Side-chain swaps in a nanobody against a DUF4911 protein

The target was the DUF4911 domain-containing protein from Capnocytophaga canimorsus.

Target sequence: MFWFRNYFEWNKMGFLIKINSFFGKNYMVSDIQTIVFQSYGFKIIKNNGNEKTFCLKHITAESKQRLFDILKSYKGITFISAE

Starting nanobody, numbered sequentially along the chain: AVQLQASGGGFVQPGGSLRLSCAASGFLSSNDVMGWFRQAPGKEREFVSAINWGSGTRYYADSVKGRFTISRDNSKNTVYLQMNSLRAEDTATYYCARLDNDGLYGLVLPSGYDVWGQGTQVTVSS

In silico complex, binder last:
């Protein structure tokens, strides 16, 4: 079931994320080096150096916290915060 | 060339505080990143915190966020790491290092840093 504008689906191997876009972005956890948490969203940095920023400025604090909790549950990823 | 001198380590009880200093000799450009790494015996060096010298943007490993604060003093060419609410798992040798670009890929990798200070020991024990 797809919510209008925003969608997040996950399992132990990876996740699909769609923020304010028509197309979702799939991630395998094994491909991710670092997730950088920022004031209004987060950035994913892959092992190959590719980066993608997700803006969560209009996402409720409750939904944002749940998303971050799920992301932090993955092993093998370095989690950092930028301020 | 830049040289780095880390200092400020010591012995402290759990819940205590320490402030580490990393003094740089030589020029730091606005694109330089100054980082802190730590290494416990038998473990790999791990990223702790970093600051972009020019922009002042600060980065923290999730394990230290809210307890550690990185800062800089441009007039002294020095970076500080204020460590509060210290825990036994913070026990390590702490190293400061310089990364000569502001790309985020290399920020958490020890191999991205081209200049290293000598370590300063932090021991948190009751």
């Amino acid at each position: 079931m797809f919510w209008f504008r925003n969608y997040f689906e996950w399992n132990k191997m990876g996740f699909l994320i769609k923020i304010n876009s028509f197309f979702g972005k799939n991630y395998m956890v094994s491909d991710i080096q670092t997730i950088v948490f920022q004031s209004y969203g987060f950035k994913i940095i892959k092992n190959n150096g590719n980066e993608k920023t997700f803006c969560l400025k209009h996402i409720t604090a409750e939904s944002k916290q749940r998303l971050f909790d799920i992301l932090k549950s993955y092993k093998g990823i370095t989690f950092i915060s930028a301020e | 060339a830049v040289q780095l001198q880390a200092s400020g380590g010591g012995f402290v009880q759990p819940g205590g505080s320490l402030r580490l200093s990393c003094a740089a000799s030589g020029f730091l450009s606005s694109n330089d990143v100054m980082g802190w790494f730590r290494q416990a015996p038998g473990k790999e060096r791990e990223f702790v915190s970093a600051i972009n010298w020019g922009s002042g943007t600060r980065y923290y490993a999730d394990s230290v966020k809210g307890r550690f604060t990185i800062s800089r003093d441009n007039s002294k060419n020095t970076v500080y790491l204020q460590m509060n609410s210290l825990r036994a798992e913070d026990t390590a040798t702490y190293y400061c290092a310089r990364l000569d670009n502001d790309g985020l890929y290399g920020l958490v990798l020890p191999s991205g840093y081209d200049v290293w200070g000598q370590g300063t020991q932090v021991t948190v024990s009751s």

All structures and outcomes here came from computed predictions of the interface, and none was measured.

The first design made the swaps Y105V and V108P in the binder's CDR3, and was expected to hurt binding greatly. Y105 had rested against target Q33, N47 and G49, with hydrogen bonds to Q33 and N47, while V108 had covered target T78 and I80. The variant could not be placed reliably, so its contacts were unknown, and neither swap could be blamed alone.

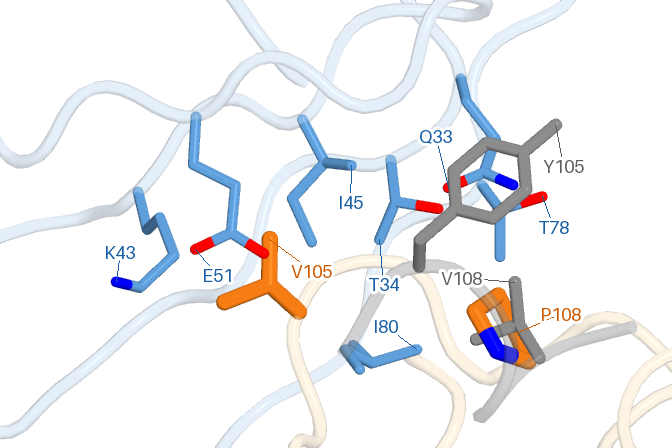
Y105V and V108P laid onto the earlier pose near target Q33, I45, T78 and I80, with old side chains gray, new ones orange and target residues blue. Dashes in these pictures mark polar contacts in a single prediction; the description keeps to bonds found in a majority of the models.

M34L, in CDR1, was expected to make little difference. Neither methionine nor leucine kept in touch with the target, so trading one hydrophobic side chain for another apparently left the interface alone. The starting design remained the incumbent, the best so far.

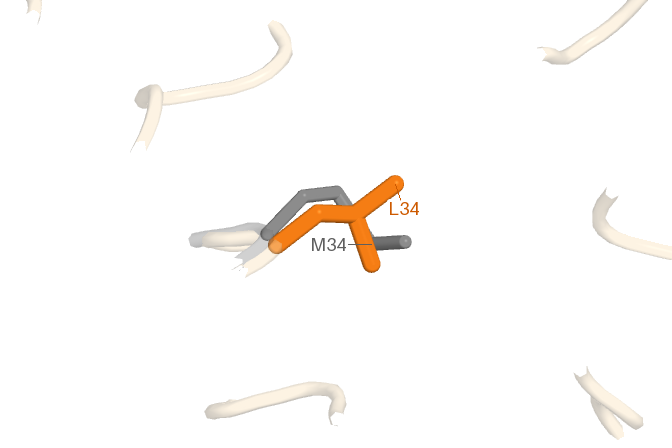
M34L, with no target residue close enough to draw.

T57N, in CDR2, was expected to hurt badly. Threonine had only grazed target E83, yet with asparagine no dependable pose emerged. So faint a contact did not explain the loss, though the branched threonine may have helped keep the local backbone extended.

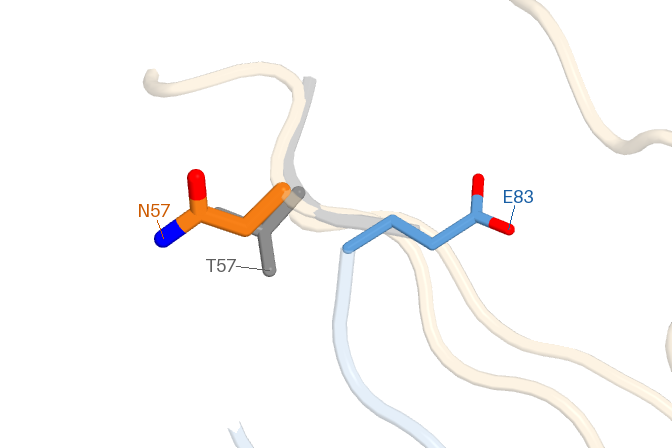
T57N beside target E83.

The next design combined N52S in CDR2 with D100P, G103S and V108P in CDR3. It was expected to help greatly and became the incumbent. Positions 52, 100 and 103 had no lasting target contact before or after. P108 lay against target T78 and I80 as valine had, and binder Y59 gained contact with I80. Adding prolines and removing a glycine restricts a backbone, so the loop may have been steadied in a useful shape, but the credit belonged to the group.

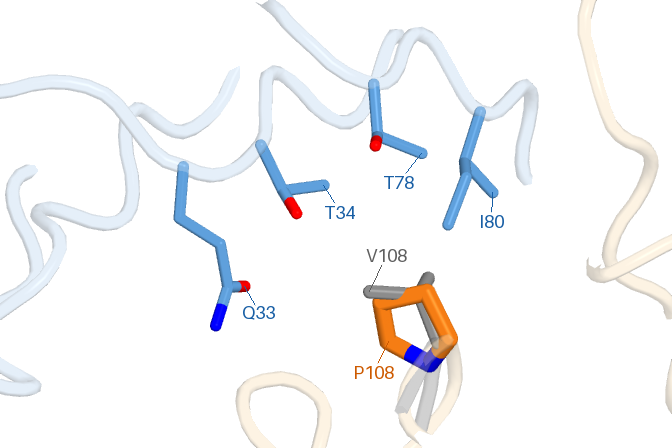
V108P with target Q33, T34, T78 and I80.

Pairing Y59R in CDR2 with Y105V was expected to hurt severely. Y59 had leaned on target I80 and A82, a nonpolar patch seemingly ill suited to charged arginine. Y105 had touched target Q33, I45 and G49 and hydrogen-bonded to the N47 backbone, which a valine side chain cannot do. The new pose was uncertain, and either swap could have been responsible.

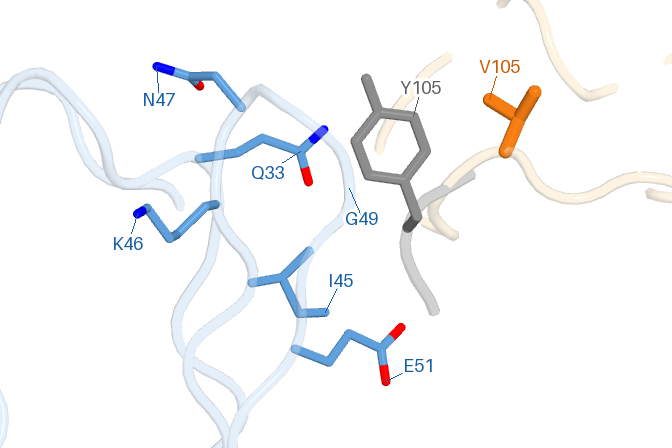
Y105V laid onto the earlier pose near target Q33, I45, N47 and G49.

Together, N31S in CDR1 and P110V in CDR3 were expected to help, and both were carried forward. Neither position held a steady target contact in either form. Elsewhere, binder L104 gained contact with target I45 and binder L107 with target I80, while framework K65 lost its hydrogen bond to target S81. The benefit may have come indirectly, from closer hydrophobic packing by CDR3.

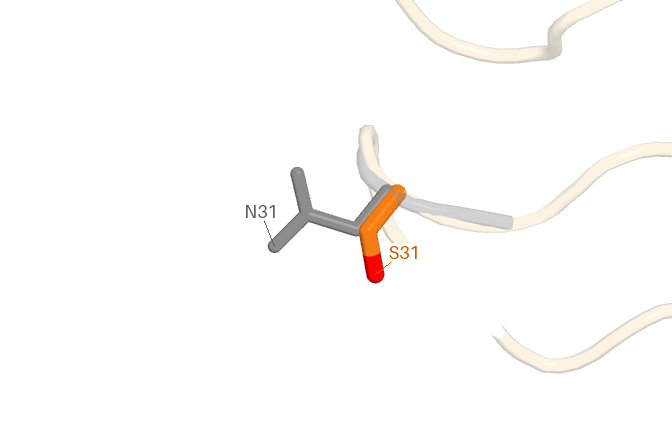
N31S, with no target residue within drawing range.

The CDR3 swaps L104I and Y105T were expected to hurt a great deal. Leucine had lain along target K43 and I45, whereas isoleucine met V36 and K43. Threonine formed a hydrogen bond to target E51 but gave up the tyrosine's contacts with Q33, I45, N47 and G49. Binder P108 also slipped off target T78. The new bond, even with binder K65 bonding to target S81 again, apparently could not repay the lost packing.

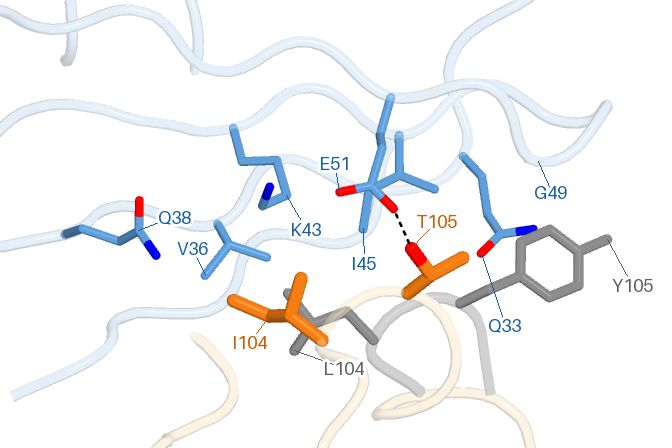
L104I and Y105T among target Q33, V36, K43, I45, G49 and E51.

A design carrying R58Y, L104Y, L107E and P108R was expected to hurt heavily. Binder R58 had held target E83 through a backbone hydrogen bond and a salt bridge, and L104 had touched target K43 and I45. Binder L107 and P108 had both covered target I80. Putting charges beside that isoleucine was plausibly costly, but no trustworthy pose was available to show it.

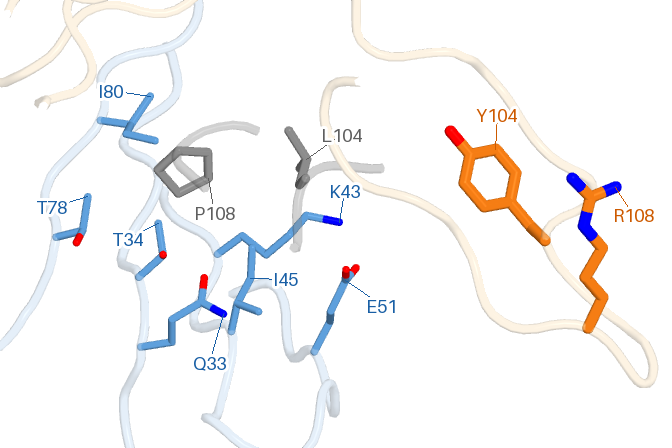
L104Y and P108R laid onto the earlier pose near target K43, I45, T78 and I80.

On its own, Y59I was expected to hurt sharply. The tyrosine had spanned target I80 and A82, and with isoleucine the binder's placement became unreliable. Hydrophobicity alone therefore seemed insufficient here, and the ring's reach or flat shape probably mattered.

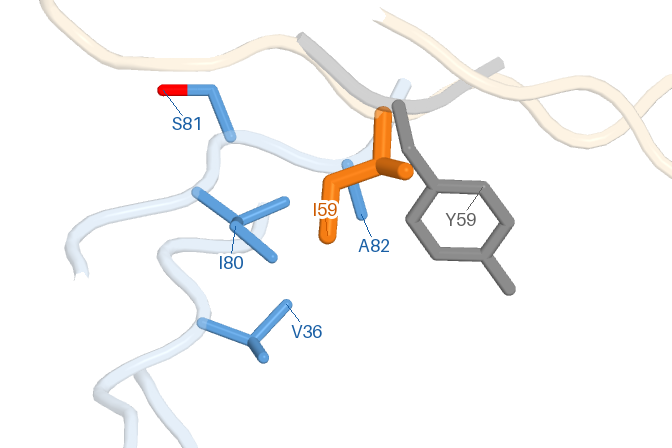
Y59I laid onto the earlier pose near target V36, I80, S81 and A82.

Y105F, which removed only a hydroxyl, was expected to hurt. Phenylalanine kept the packing against target Q33, I45, N47 and G49 but lost the hydrogen bond to the N47 backbone. Its own backbone bonded to Q33, and binder K65 regained its bond to target S81, without making up the difference. The hydroxyl thus appeared to contribute something beyond the ring.

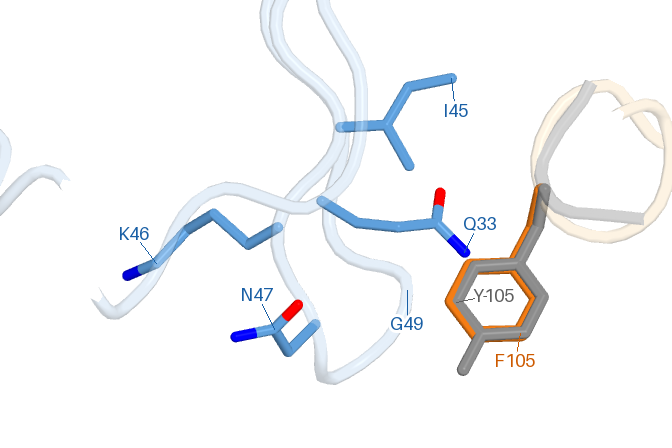
Y105F with target Q33, I45, K46, N47 and G49.

Combining R58I, Y59V, L104W and Y105N was expected to hurt greatly. The swaps removed the charge that had paired with target E83 and the rings that had met target I80 and Q33, and put a bulkier side chain where leucine had touched target K43 and I45. No settled pose resulted, and the damage could not be apportioned.

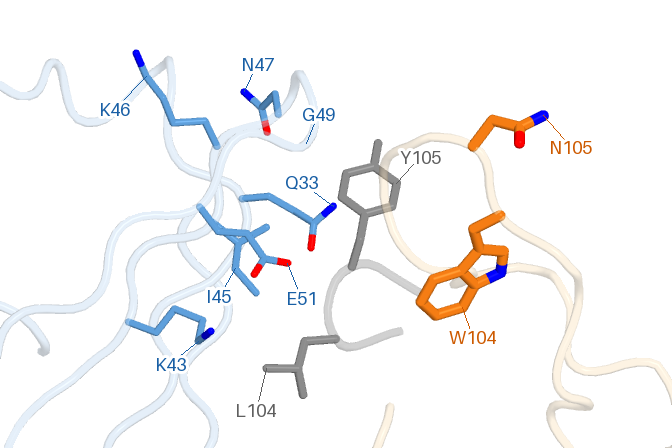
L104W and Y105N laid onto the earlier pose near target Q33, K43, I45 and N47.

G106Y, in CDR3, was expected to help, and this design became the incumbent. Neither glycine nor tyrosine made a persistent target contact, although binder K65 recovered its hydrogen bond to target S81. Replacing a flexible glycine may have braced the loop between Y105 and L107, but the contacts did not establish a cause.

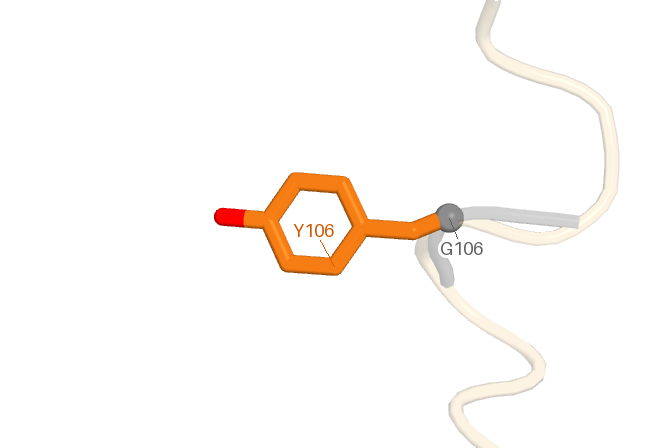
G106Y, with no target residue near enough to show.

With Y59F, Y105S, L107F and P108I, the next design was expected to hurt badly. Binder Y59, L107 and P108 had all gathered around target I80, so much of that cluster changed at once. Serine was also probably too short to cover target Q33, I45 and G49 as Y105 had. The variant's pose was too doubtful to separate these explanations.

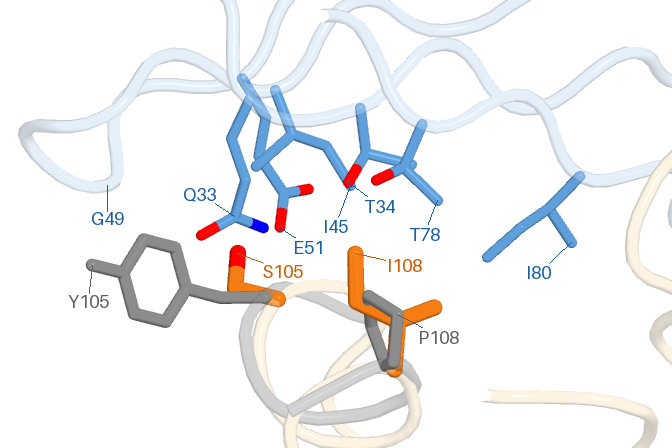
Y105S and P108I laid onto the earlier pose near target Q33, I45, G49, T78 and I80.

L28I, R58K, Y105F and L109T were jointly expected to hurt severely. Position 28 stayed out of steady contact, and K58 kept the backbone bond to target E83. F105 again lacked the bond to target N47, T109 only brushed target Q33 where leucine had pressed against it, and binder L107 lost target I80. Several modest losses may have added up, even though most of the swaps were conservative.

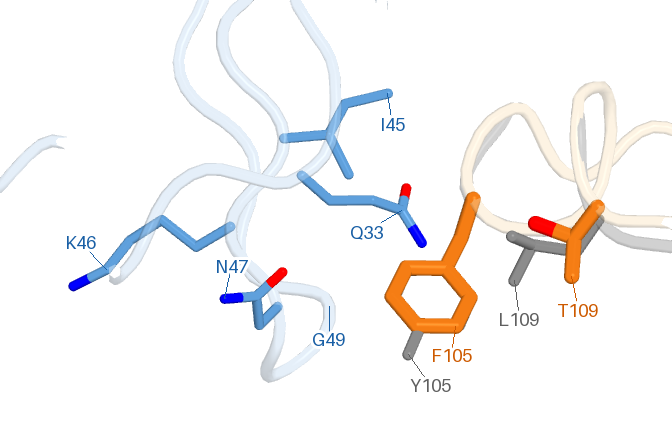
Y105F and L109T with target Q33, I45, N47 and G49.

Taken alone, Y105N was expected to hurt a great deal. Asparagine retained the backbone hydrogen bond to target Q33 and the contact with G49, but lost the packing against Q33 and I45 and the bond to N47. Binder L107 also came away from target I80. Set beside the milder loss with Y105F alone, this suggested that a small polar group could not stand in for the ring.

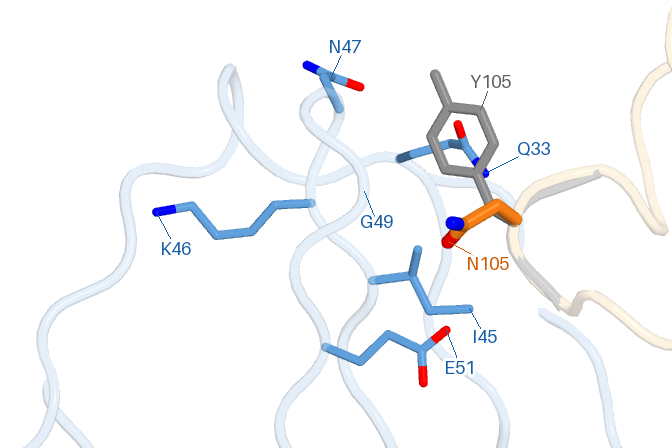
Y105N with target Q33, I45, N47, G49 and E51.

S31N, which restored the starting CDR1 residue, was expected neither to help nor to hurt appreciably, so the incumbent kept S31. Neither residue engaged the target, and binder K65 lost its bond to target S81 at no evident cost. This hinted that P110V had supplied the earlier gain shared with N31S.

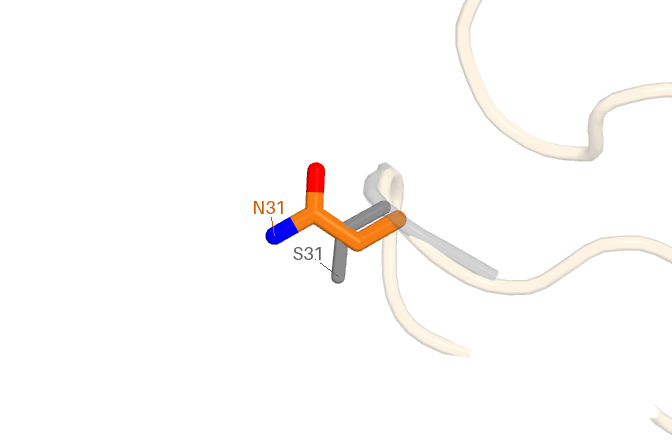
S31N, with no target residue close enough to draw.

The best design overall carried N31S, N52S, D100P, G103S, G106Y, V108P and P110V, and was predicted to bind far better than the start.

Final sequence: AVQLQASGGGFVQPGGSLRLSCAASGFLSSSDVMGWFRQAPGKEREFVSAISWGSGTRYYADSVKGRFTISRDNSKNTVYLQMNSLRAEDTATYYCARLPNDSLYYLPLVSGYDVWGQGTQVTVSS

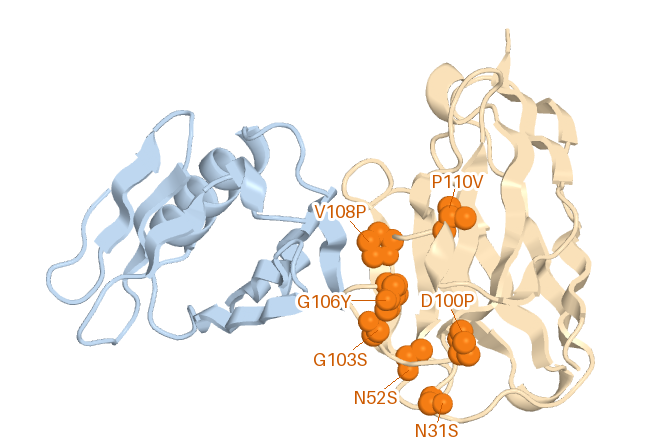
The whole final complex, with the target pale blue, the binder pale orange and side chains that differ from the start as orange spheres.

The predictions favored a binder that paired its backbone with the target's last strand: binder R58 with target E83, Y60 with S81, and D62 with F79. Binder D62 also formed a salt bridge with target K72, though the framework positions were never swapped. Beside this pairing, target I80 was enclosed by binder F47, Y59, L107 and P108. Tyrosine was favored over isoleucine at 59, and nonpolar residues appeared to suit 107 and 108.

At the neighboring patch, the predictions favored tyrosine at binder position 105, with its ring against target Q33, I45 and G49 and its hydroxyl bonded to the N47 backbone. Binder leucines 104 and 109 added packing against target K43 and Q33. The swaps to avoid were those replacing Y105 or Y59, along with T57N and, less certainly, charges beside target I80. The predicted gains came from designs that kept both tyrosines and mostly changed residues without steady target contact, possibly by shaping CDR3 to present the side chains it already had.